# Mutating a nanobody against 8-oxo-dGTP diphosphatase

## The starting design

The starting design was a nanobody modelled against 8-oxo-dGTP diphosphatase. All structures and binding outcomes here were computational predictions, with no affinity measurements behind them.

Target sequence: MTEVVAALIWDQNKFMICQRPDNKARGLLWEFVGGKVEPGETKEQALVRECQEELAITLNVGEVFMDVTHEYPDLTVHLTLFHATIREGIPQKLEHNDIRWITVDEIDQYEFCPADEEILRKLKVIM

Starting nanobody: DVQLQASGGGSVQAGGSLRLSCVASQNLSSRSIFGWYRQVPGSQRERVALIVLGDTYYAGSVEGRFTISRDNAKNSIYLQMNNLKPEDSAVYYCRAADGRAYWGQGTQVTVSS

Computed backbone of the complex, before any changes:
């Protein structure tokens, strides 16, 4: 099982979504910023590193919002999504095709990766 | 503005097949995201199938039975539905996303046991 972390980064009532580049699997679909946990890292450490690498920001990592397990044909991913805010930096598109700040009401304007659908359903219910 | 017209719904017995079509009023870019959604009265719309850059994604309940495809020459998106089940009965909607989302009008699919 591959441990993956992602950030639900808030700015007031908006959160950040990122568009995958068209040359990668699930290209042009939207997701939350994150990546794999590397050996020797906590989940929080991995998330801070991924956001520095992908967005050039430093996060305040909050509580876990939700975790999901998603089965792909050749591996199983355990995704942990954390509430977060930006401590330092202005987000830059270092790896993604686009980044946007959206409200919960705007979720339906975007097509998200399959693994994120359950997360988005929960956001629409509690917010 | 882009307009989408969905068609091909109808009534069929369980085990049967239908092919839905969605025609766009103008060419959409190769980077556009197309999907088919369905809705049963009293429920939220659910994503059934998605195609983007030639890659396809399906809801687990339809995987192996439904196939989404795109014909760029005809500005059309299709949903081939095989081995239909009564629980597939719904209004089906096509959707295109290219900076903003466009929805087709629904087409009813009714599968009798």
């Amino acid at each position: 099982m591959t441990e993956v972390v992602a950030a639900l980064i808030w700015d007031q009532n908006k959160f950040m979504i990122c568009q995958r580049p068209d040359n990668k699997a699930r290209g042009l679909l939207w997701e939350f910023v994150g990546g794999k946990v590397e050996p020797g890292e906590t989940k929080e450490q991995a998330l801070v590193r991924e956001c520095q690498e992908e967005l050039a920001i430093t996060l305040n990592v909050g509580e876990v919002f939700m975790d999901v397990t998603h089965e792909y044909p050749d591996l199983t991913v355990h995704l942990t999504l954390f509430h977060a805010t930006i401590r330092e930096g202005i987000p830059q598109k270092l790896e993604h095709n686009d980044i946007r700040w959206i409200t919960v009401d705007e979720i339906d304007q975007y097509e998200f990766c399959p693994a994120d659908e359950e997360i988005l359903r929960k956001l629409k219910v509690i917010m | 503005d882009v307009q989408l017209q969905a068609s091909g719904g109808g009534s069929v017995q369980a085990g049967g097949s239908l092919r839905l079509s969605c025609v766009a009023s103008q060419n959409l870019s190769s980077r556009s995201i197309f999907g088919w959604y369905r809705q049963v009265p009293g429920s939220q719309r659910e994503r059934v199938a998605l195609i983007v850059l030639g890659d396809t994604y399906y809801a687990g309940s339809v995987e192996g039975r439904f196939t989404i495809s795109r014909d760029n020459a005809k500005n059309s998106i299709y949903l081939q539905m095989n081995n239909l089940k009564p629980e597939d009965s719904a209004v089906y909607y096509c959707r295109a996303a290219d900076g903003r989302a466009y929805w087709g009008q629904g087409t009813q699919v009714t599968v009798s046991s």

Numbering runs sequentially along each chain, without an antibody scheme. The nanobody's Ile33, Leu50, Val52, Leu53 and Tyr57 gathered around the target's Leu28 and Leu29, while its Arg31 formed a salt bridge with target Asp22. Nearby, target Glu111 received a hydrogen bond from the nanobody's Tyr37 and salt bridges from its Arg47 and Arg95.

Each round mutated the parent, meaning the best nanobody so far, and was compared with it.

## Round 1: Val52 to Ser, Asp98 to Gln, Gly99 to Asn, Ala101 to Pro

These mutations were predicted to be neutral, and the parent stayed. In CDR2, Ser52 traded valine's packing on target Leu28 and Leu29 for a hydrogen bond to the Gly27 backbone, perhaps an even exchange. In CDR3, Pro101 rested on target Gln109, while positions 98 and 99 made no lasting contact.

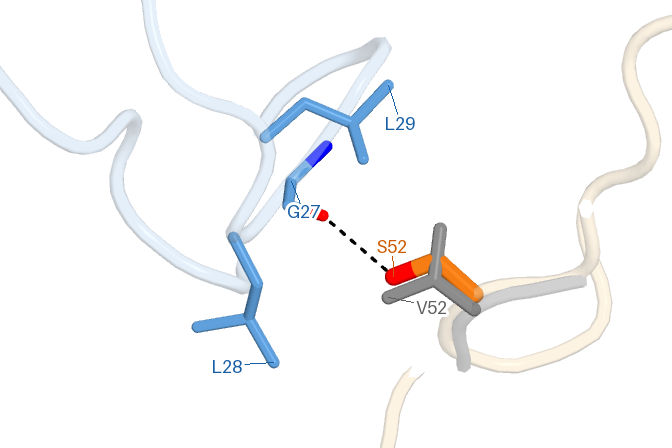
Val52 to Ser beside target Gly27, Leu28 and Leu29, with the old side chain gray, the new one orange and target residues blue. These views use one predicted model apiece and draw its polar contacts as dashes; a bond that most other predictions lack is treated as absent in the text.

## Round 2: Ile33 to Val, Leu50 to Thr, Ala101 to Gln

This set was predicted to be very damaging, leaving no reliable binding mode. Ile33 in CDR1 and Leu50 in CDR2 had both pressed against target Leu29 and Glu111. Shorter side chains may have left a gap there.

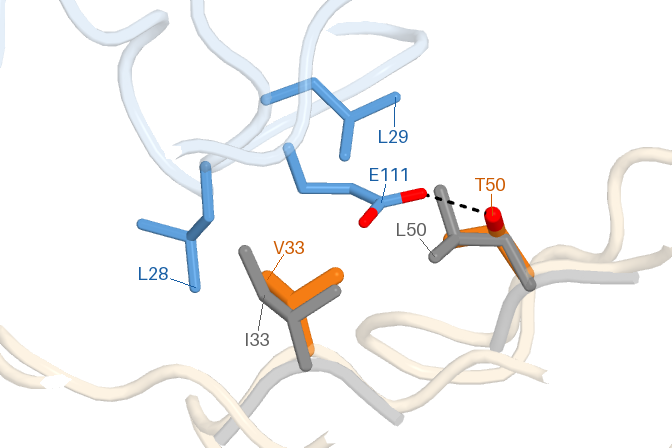
Ile33 to Val and Leu50 to Thr near target Leu28, Leu29 and Glu111.

## Round 3: Arg31 to Phe, Val52 to Gly, Gly99 to Leu

Predicted affinity decreased sharply, and the nanobody could not be placed with confidence. Phenylalanine could not reproduce CDR1's salt bridge to target Asp22, and glycine had no side chain to cover target Leu28 and Leu29. Either loss could have contributed.

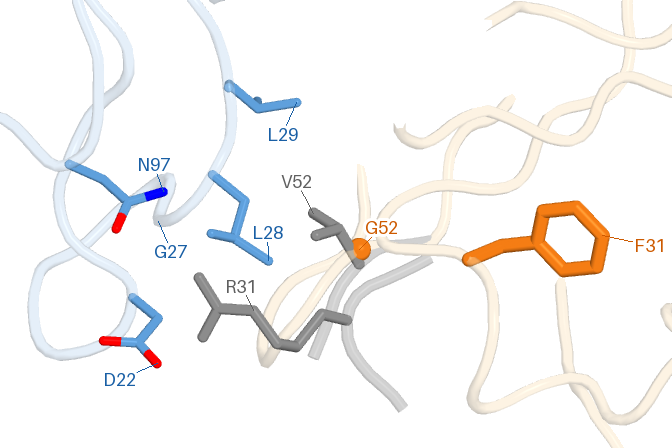
Arg31 to Phe and Val52 to Gly, overlaid on the parent's pose near target Asp22, Leu28 and Leu29.

## Round 4: Asp55 to Glu, Gly99 to Asn

The pair was predicted to be tolerated, without displacing the parent. In CDR2, Asp55 had made no lasting contact, and the longer glutamate only grazed target Ala25 and Arg26. Asn99 did not engage the target.

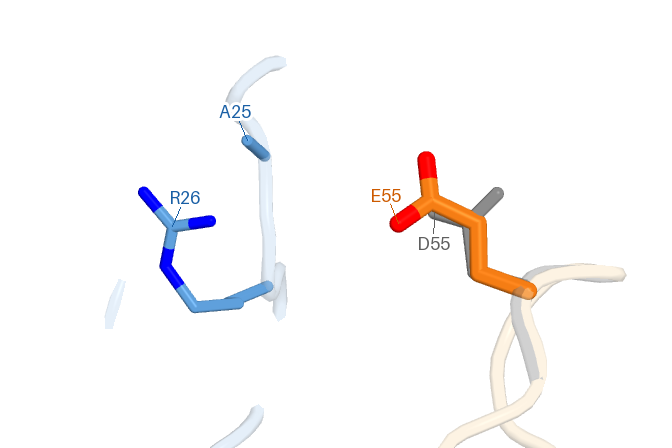
Asp55 to Glu near target Ala25 and Arg26.

## Round 5: Asp55 to Glu, Ala97 to Thr

This variant was predicted to bind more tightly and became the parent. Glu55 now hydrogen-bonded to the backbone of target Arg26, while Thr97 in CDR3 merely brushed target Gln109 and Glu111. Glutamate's reach plausibly helped, although the same mutation had brought no gain alongside Asn99.

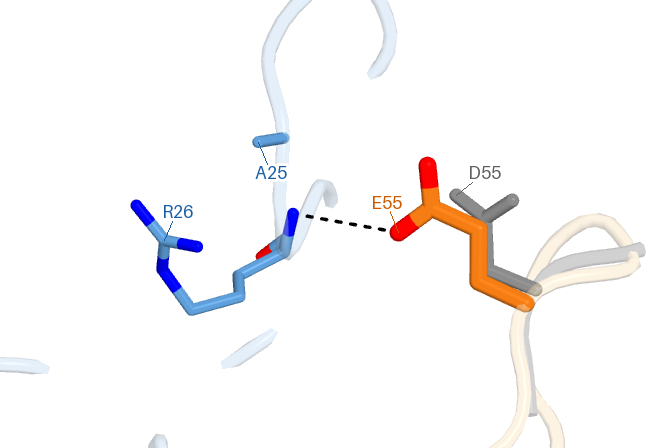
Asp55 to Glu beside target Ala25 and Arg26.

## Round 6: Ile33 to Glu, Val52 to Ile, Leu53 to Phe

The combination was predicted to be strongly deleterious, with no dependable pose. Ile33 had lain against target Leu28, Leu29 and Glu111, so glutamate there probably brought a negative charge close to both nonpolar surface and another acid. The bulkier CDR2 residues may have added crowding.

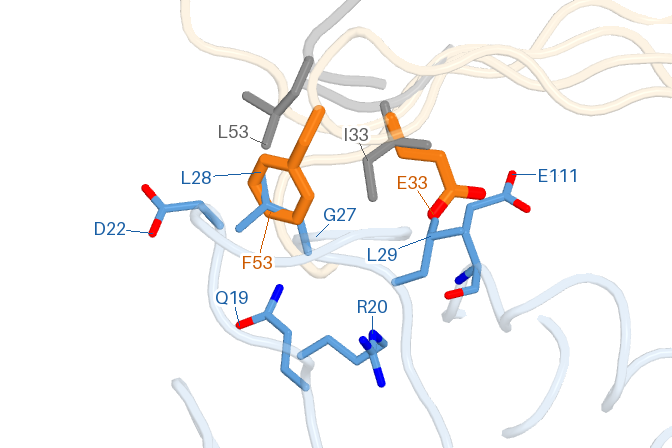
Leu53 to Phe and Ile33 to Glu, overlaid on the parent's pose near target Asp22, Leu28, Leu29 and Glu111.

## Round 7: Val52 to Phe, Leu53 to Phe, Glu55 to Leu, Ala101 to Asn

These changes were predicted to be very harmful, and no convincing complex emerged. Val52 and Leu53 had fitted against the target's Gly27 to Leu29 stretch, where aromatic rings may have lacked room. Leucine also could not make Glu55's side-chain hydrogen bond.

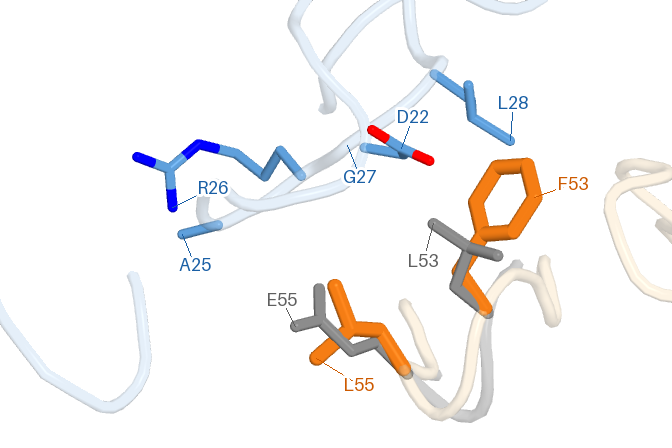
Leu53 to Phe and Glu55 to Leu, overlaid on the parent's pose near target Asp22, Arg26, Gly27 and Leu28.

## Round 8: Leu50 to Tyr, Tyr57 to Arg

The nanobody was predicted to bind far more weakly, and its placement became uncertain. Tyr57 in CDR2 had packed against target Arg26, Leu29 and Pro114 and hydrogen-bonded to the Arg26 backbone. Arginine removed that ring and risked charge repulsion, while tyrosine may have overfilled Leu50's space.

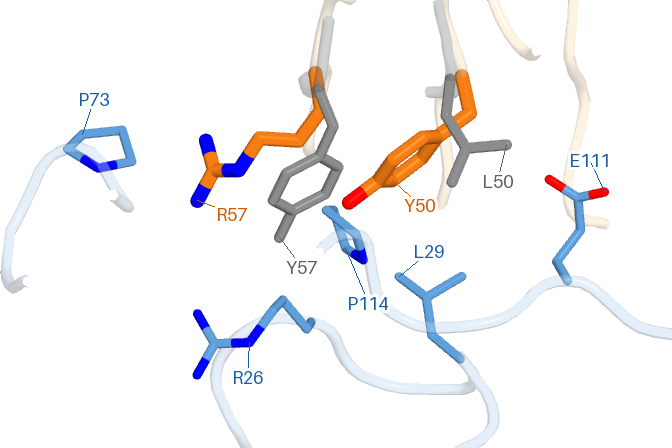
Tyr57 to Arg and Leu50 to Tyr near target Arg26, Leu29, Glu111 and Pro114.

## Round 9: Arg31 to His, Ile33 to Val, Thr97 to Met

Predicted affinity fell steeply, with no trustworthy pose. Histidine, short and mostly uncharged, was probably a poor partner for target Asp22, and valine offered less surface to target Leu28 and Leu29.

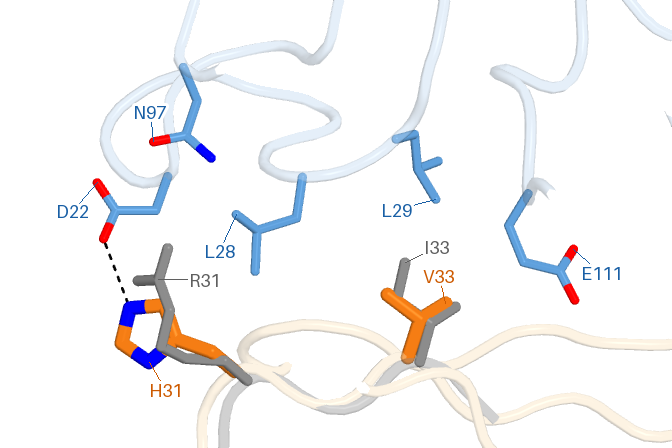
Arg31 to His and Ile33 to Val near target Asp22, Leu28, Leu29 and Glu111.

## Round 10: Arg31 to Leu, Leu53 to Phe, Tyr57 to Glu

Together these were predicted to be highly damaging, and the binding mode was unresolved. The nanobody lost both the charge that had paired with target Asp22 and the ring that had covered target Pro114, so Phe53 could not be blamed alone.

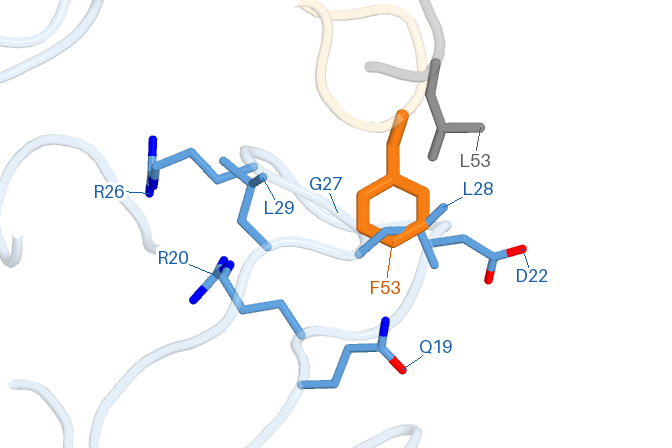
Leu53 to Phe, overlaid on the parent's pose near target Asp22, Gly27 and Leu28.

## Round 11: Val52 to Ser, Glu55 to Asp, Thr56 to Ile

This variant was predicted to bind more weakly. Ser52 again bonded to the target's Gly27 backbone, but the shorter Asp55 only skimmed target Arg26, losing the hydrogen bond. Ile56 found no partner, and the nanobody's Tyr37 stopped packing against target Glu111.

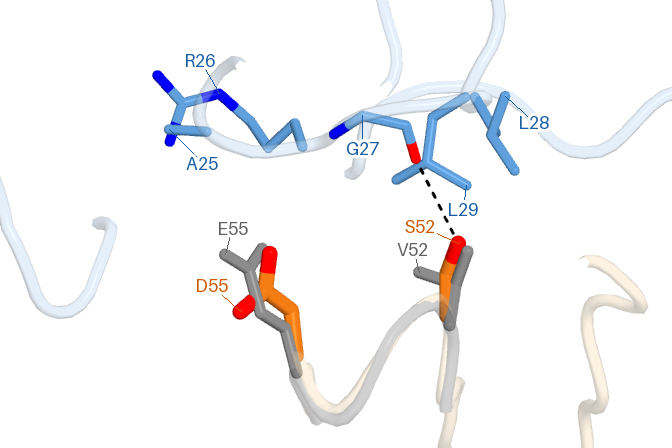
Val52 to Ser and Glu55 to Asp along target Ala25 to Leu29.

## Round 12: Val52 to Thr, Glu55 to Asp

The pair was predicted to be severely deleterious. Thr52 kept contact with target Leu29 but lost Leu28, without gaining serine's hydrogen bond. Asp55 touched the target loop only lightly. These losses apparently outweighed a new hydrogen bond from the nanobody's Arg31 to target Asn97.

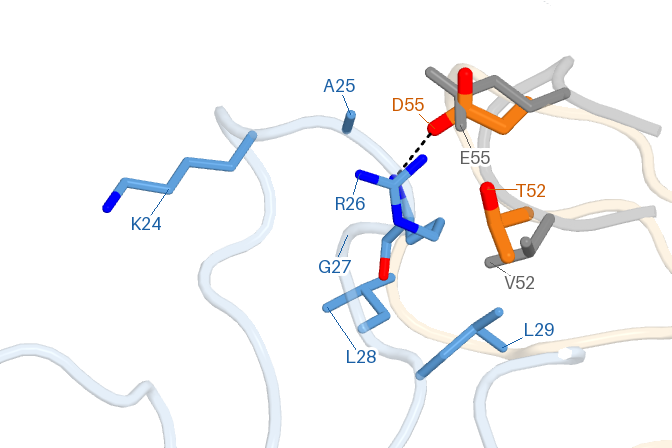
Val52 to Thr and Glu55 to Asp along target Lys24 to Leu29.

## Round 13: Ser30 to Val, Val52 to Ser, Thr56 to Ala, Ala101 to Pro

These mutations were predicted to be advantageous and were carried forward. Ser52 bonded to the target's Gly27 backbone, this time with Glu55 present, and Pro101 took over alanine's packing on target Gln109. Val30 and Ala56 made no persistent contact, and the nanobody's Tyr37 and Arg95 lost packing against target Glu111. Gripping neighbouring backbone positions may have helped, but no mutation was isolated.

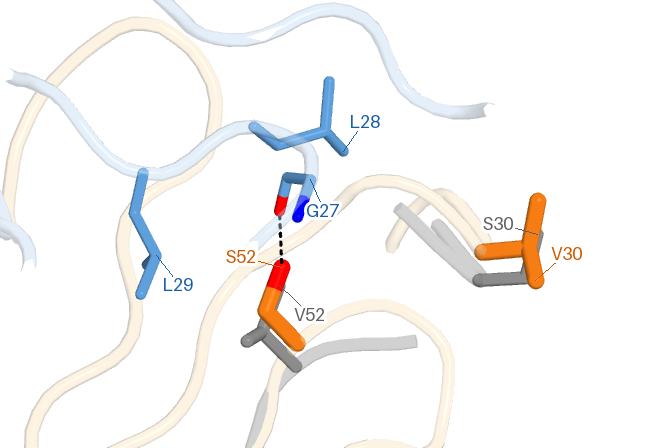
Val52 to Ser and Ser30 to Val, shown with target Gly27, Leu28 and Leu29.

## Round 14: Glu55 to Asp, Ala56 to Ile

Predicted affinity decreased, and the parent was retained. Aspartate again lost the hydrogen bond to target Arg26, suggesting that it was too short. Ile56 stayed clear of the target, though it had also featured in round 11 and may have contributed.

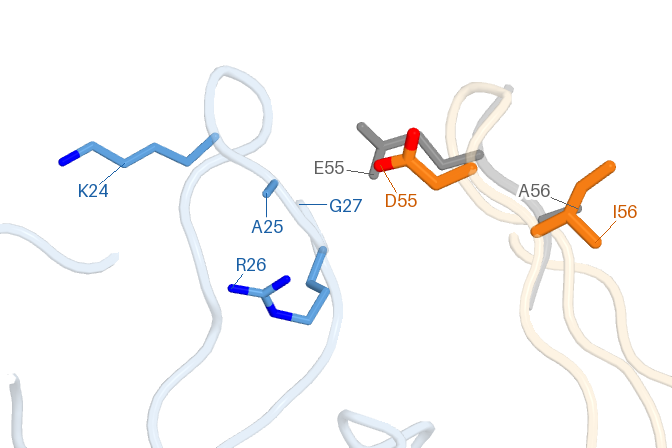
Glu55 to Asp and Ala56 to Ile near target Lys24 to Gly27.

## Round 15: Ile33 to Thr, Arg95 to Tyr

These were predicted to be extremely harmful, leaving no credible pose. Arg95 in CDR3 had formed a salt bridge with target Glu111 and bonded to the Asp108 and Gln109 backbone. Tyrosine lacked its charge, and threonine probably covered the target's leucines less well than Ile33.

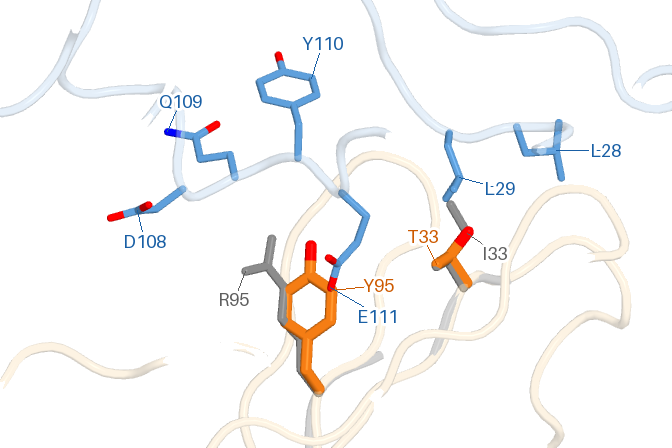
Ile33 to Thr and Arg95 to Tyr, overlaid on the parent's pose near target Leu28, Leu29, Asp108, Gln109 and Glu111.

## Round 16: Arg31 to Gln, Ile33 to Val, Leu50 to Val, Ser52 to Asp

Binding was predicted to be much weaker, with no settled placement. Glutamine could not form the salt bridge to target Asp22, and the valines likely thinned the packing around target Leu29. Asp52 may also have put a charge against that nonpolar patch.

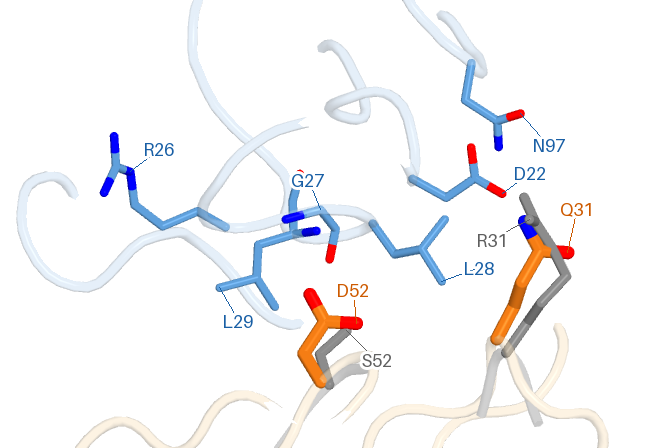
Ser52 to Asp and Arg31 to Gln, overlaid on the parent's pose near target Asp22, Gly27, Leu28 and Leu29.

## Round 17: Phe34 to Leu, Gly54 to Asn, Gly99 to Asn

This set was predicted to be beneficial and was kept. These positions, in CDR1, CDR2 and CDR3 respectively, made no sustained target contact before or after, so the contacts did not explain the gain.

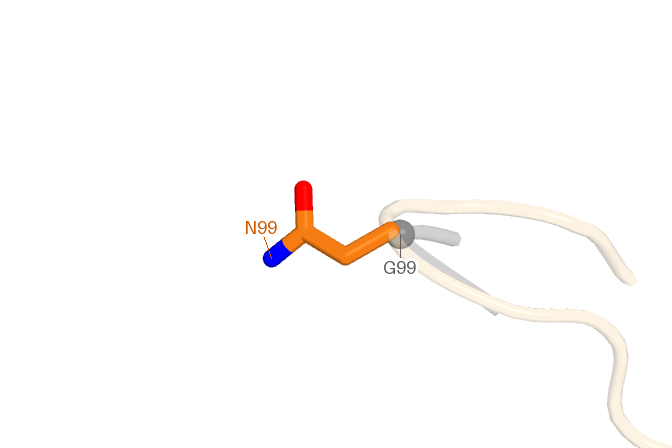
Gly99 to Asn, with no target residue close enough to be drawn.

## The final design

The best design combined the mutations of rounds 5, 13 and 17. It had a confidently modelled interface and was predicted to bind far more tightly than the start.

Final nanobody: DVQLQASGGGSVQAGGSLRLSCVASQNLSVRSILGWYRQVPGSQRERVALISLNEAYYAGSVEGRFTISRDNAKNSIYLQMNNLKPEDSAVYYCRATDNRPYWGQGTQVTVSS

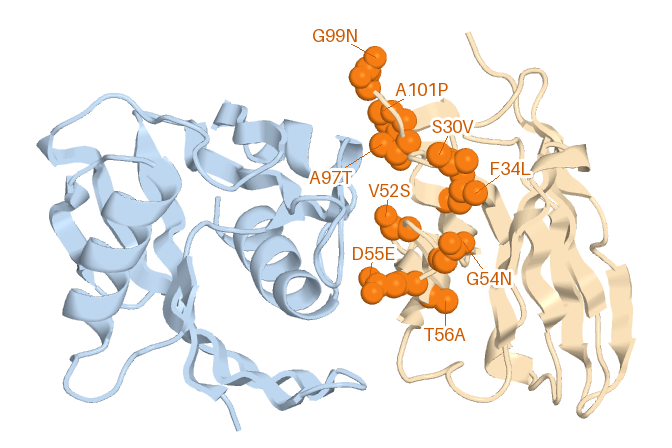
The final complex, with the target pale blue, the nanobody pale orange and side chains differing from the start as orange spheres.

## What the target wants from a binder

The predictions favored aliphatic side chains of the original size around target Leu28 and Leu29, namely the nanobody's Ile33, Leu50 and Leu53, with the Tyr57 ring over target Arg26 and Pro114. They also favored positive charge opposite the target's acids: Arg31 at Asp22, Arg95 at Glu111, and Arg47 at Glu111 and Glu117. The framework residues Arg47 and Tyr37 kept their polar contacts but were never mutated.

Along the target's Arg26 and Gly27 backbone, the predictions favored hydrogen bonds from a long Glu55 and a small Ser52, though neither guaranteed a gain. They disfavored shortening Glu55, placing aromatic rings at nanobody positions 50, 52 or 53, shrinking or charging Ile33, and replacing Arg31, Tyr57 or Arg95. Since mutations always came in groups, these preferences remained inferences.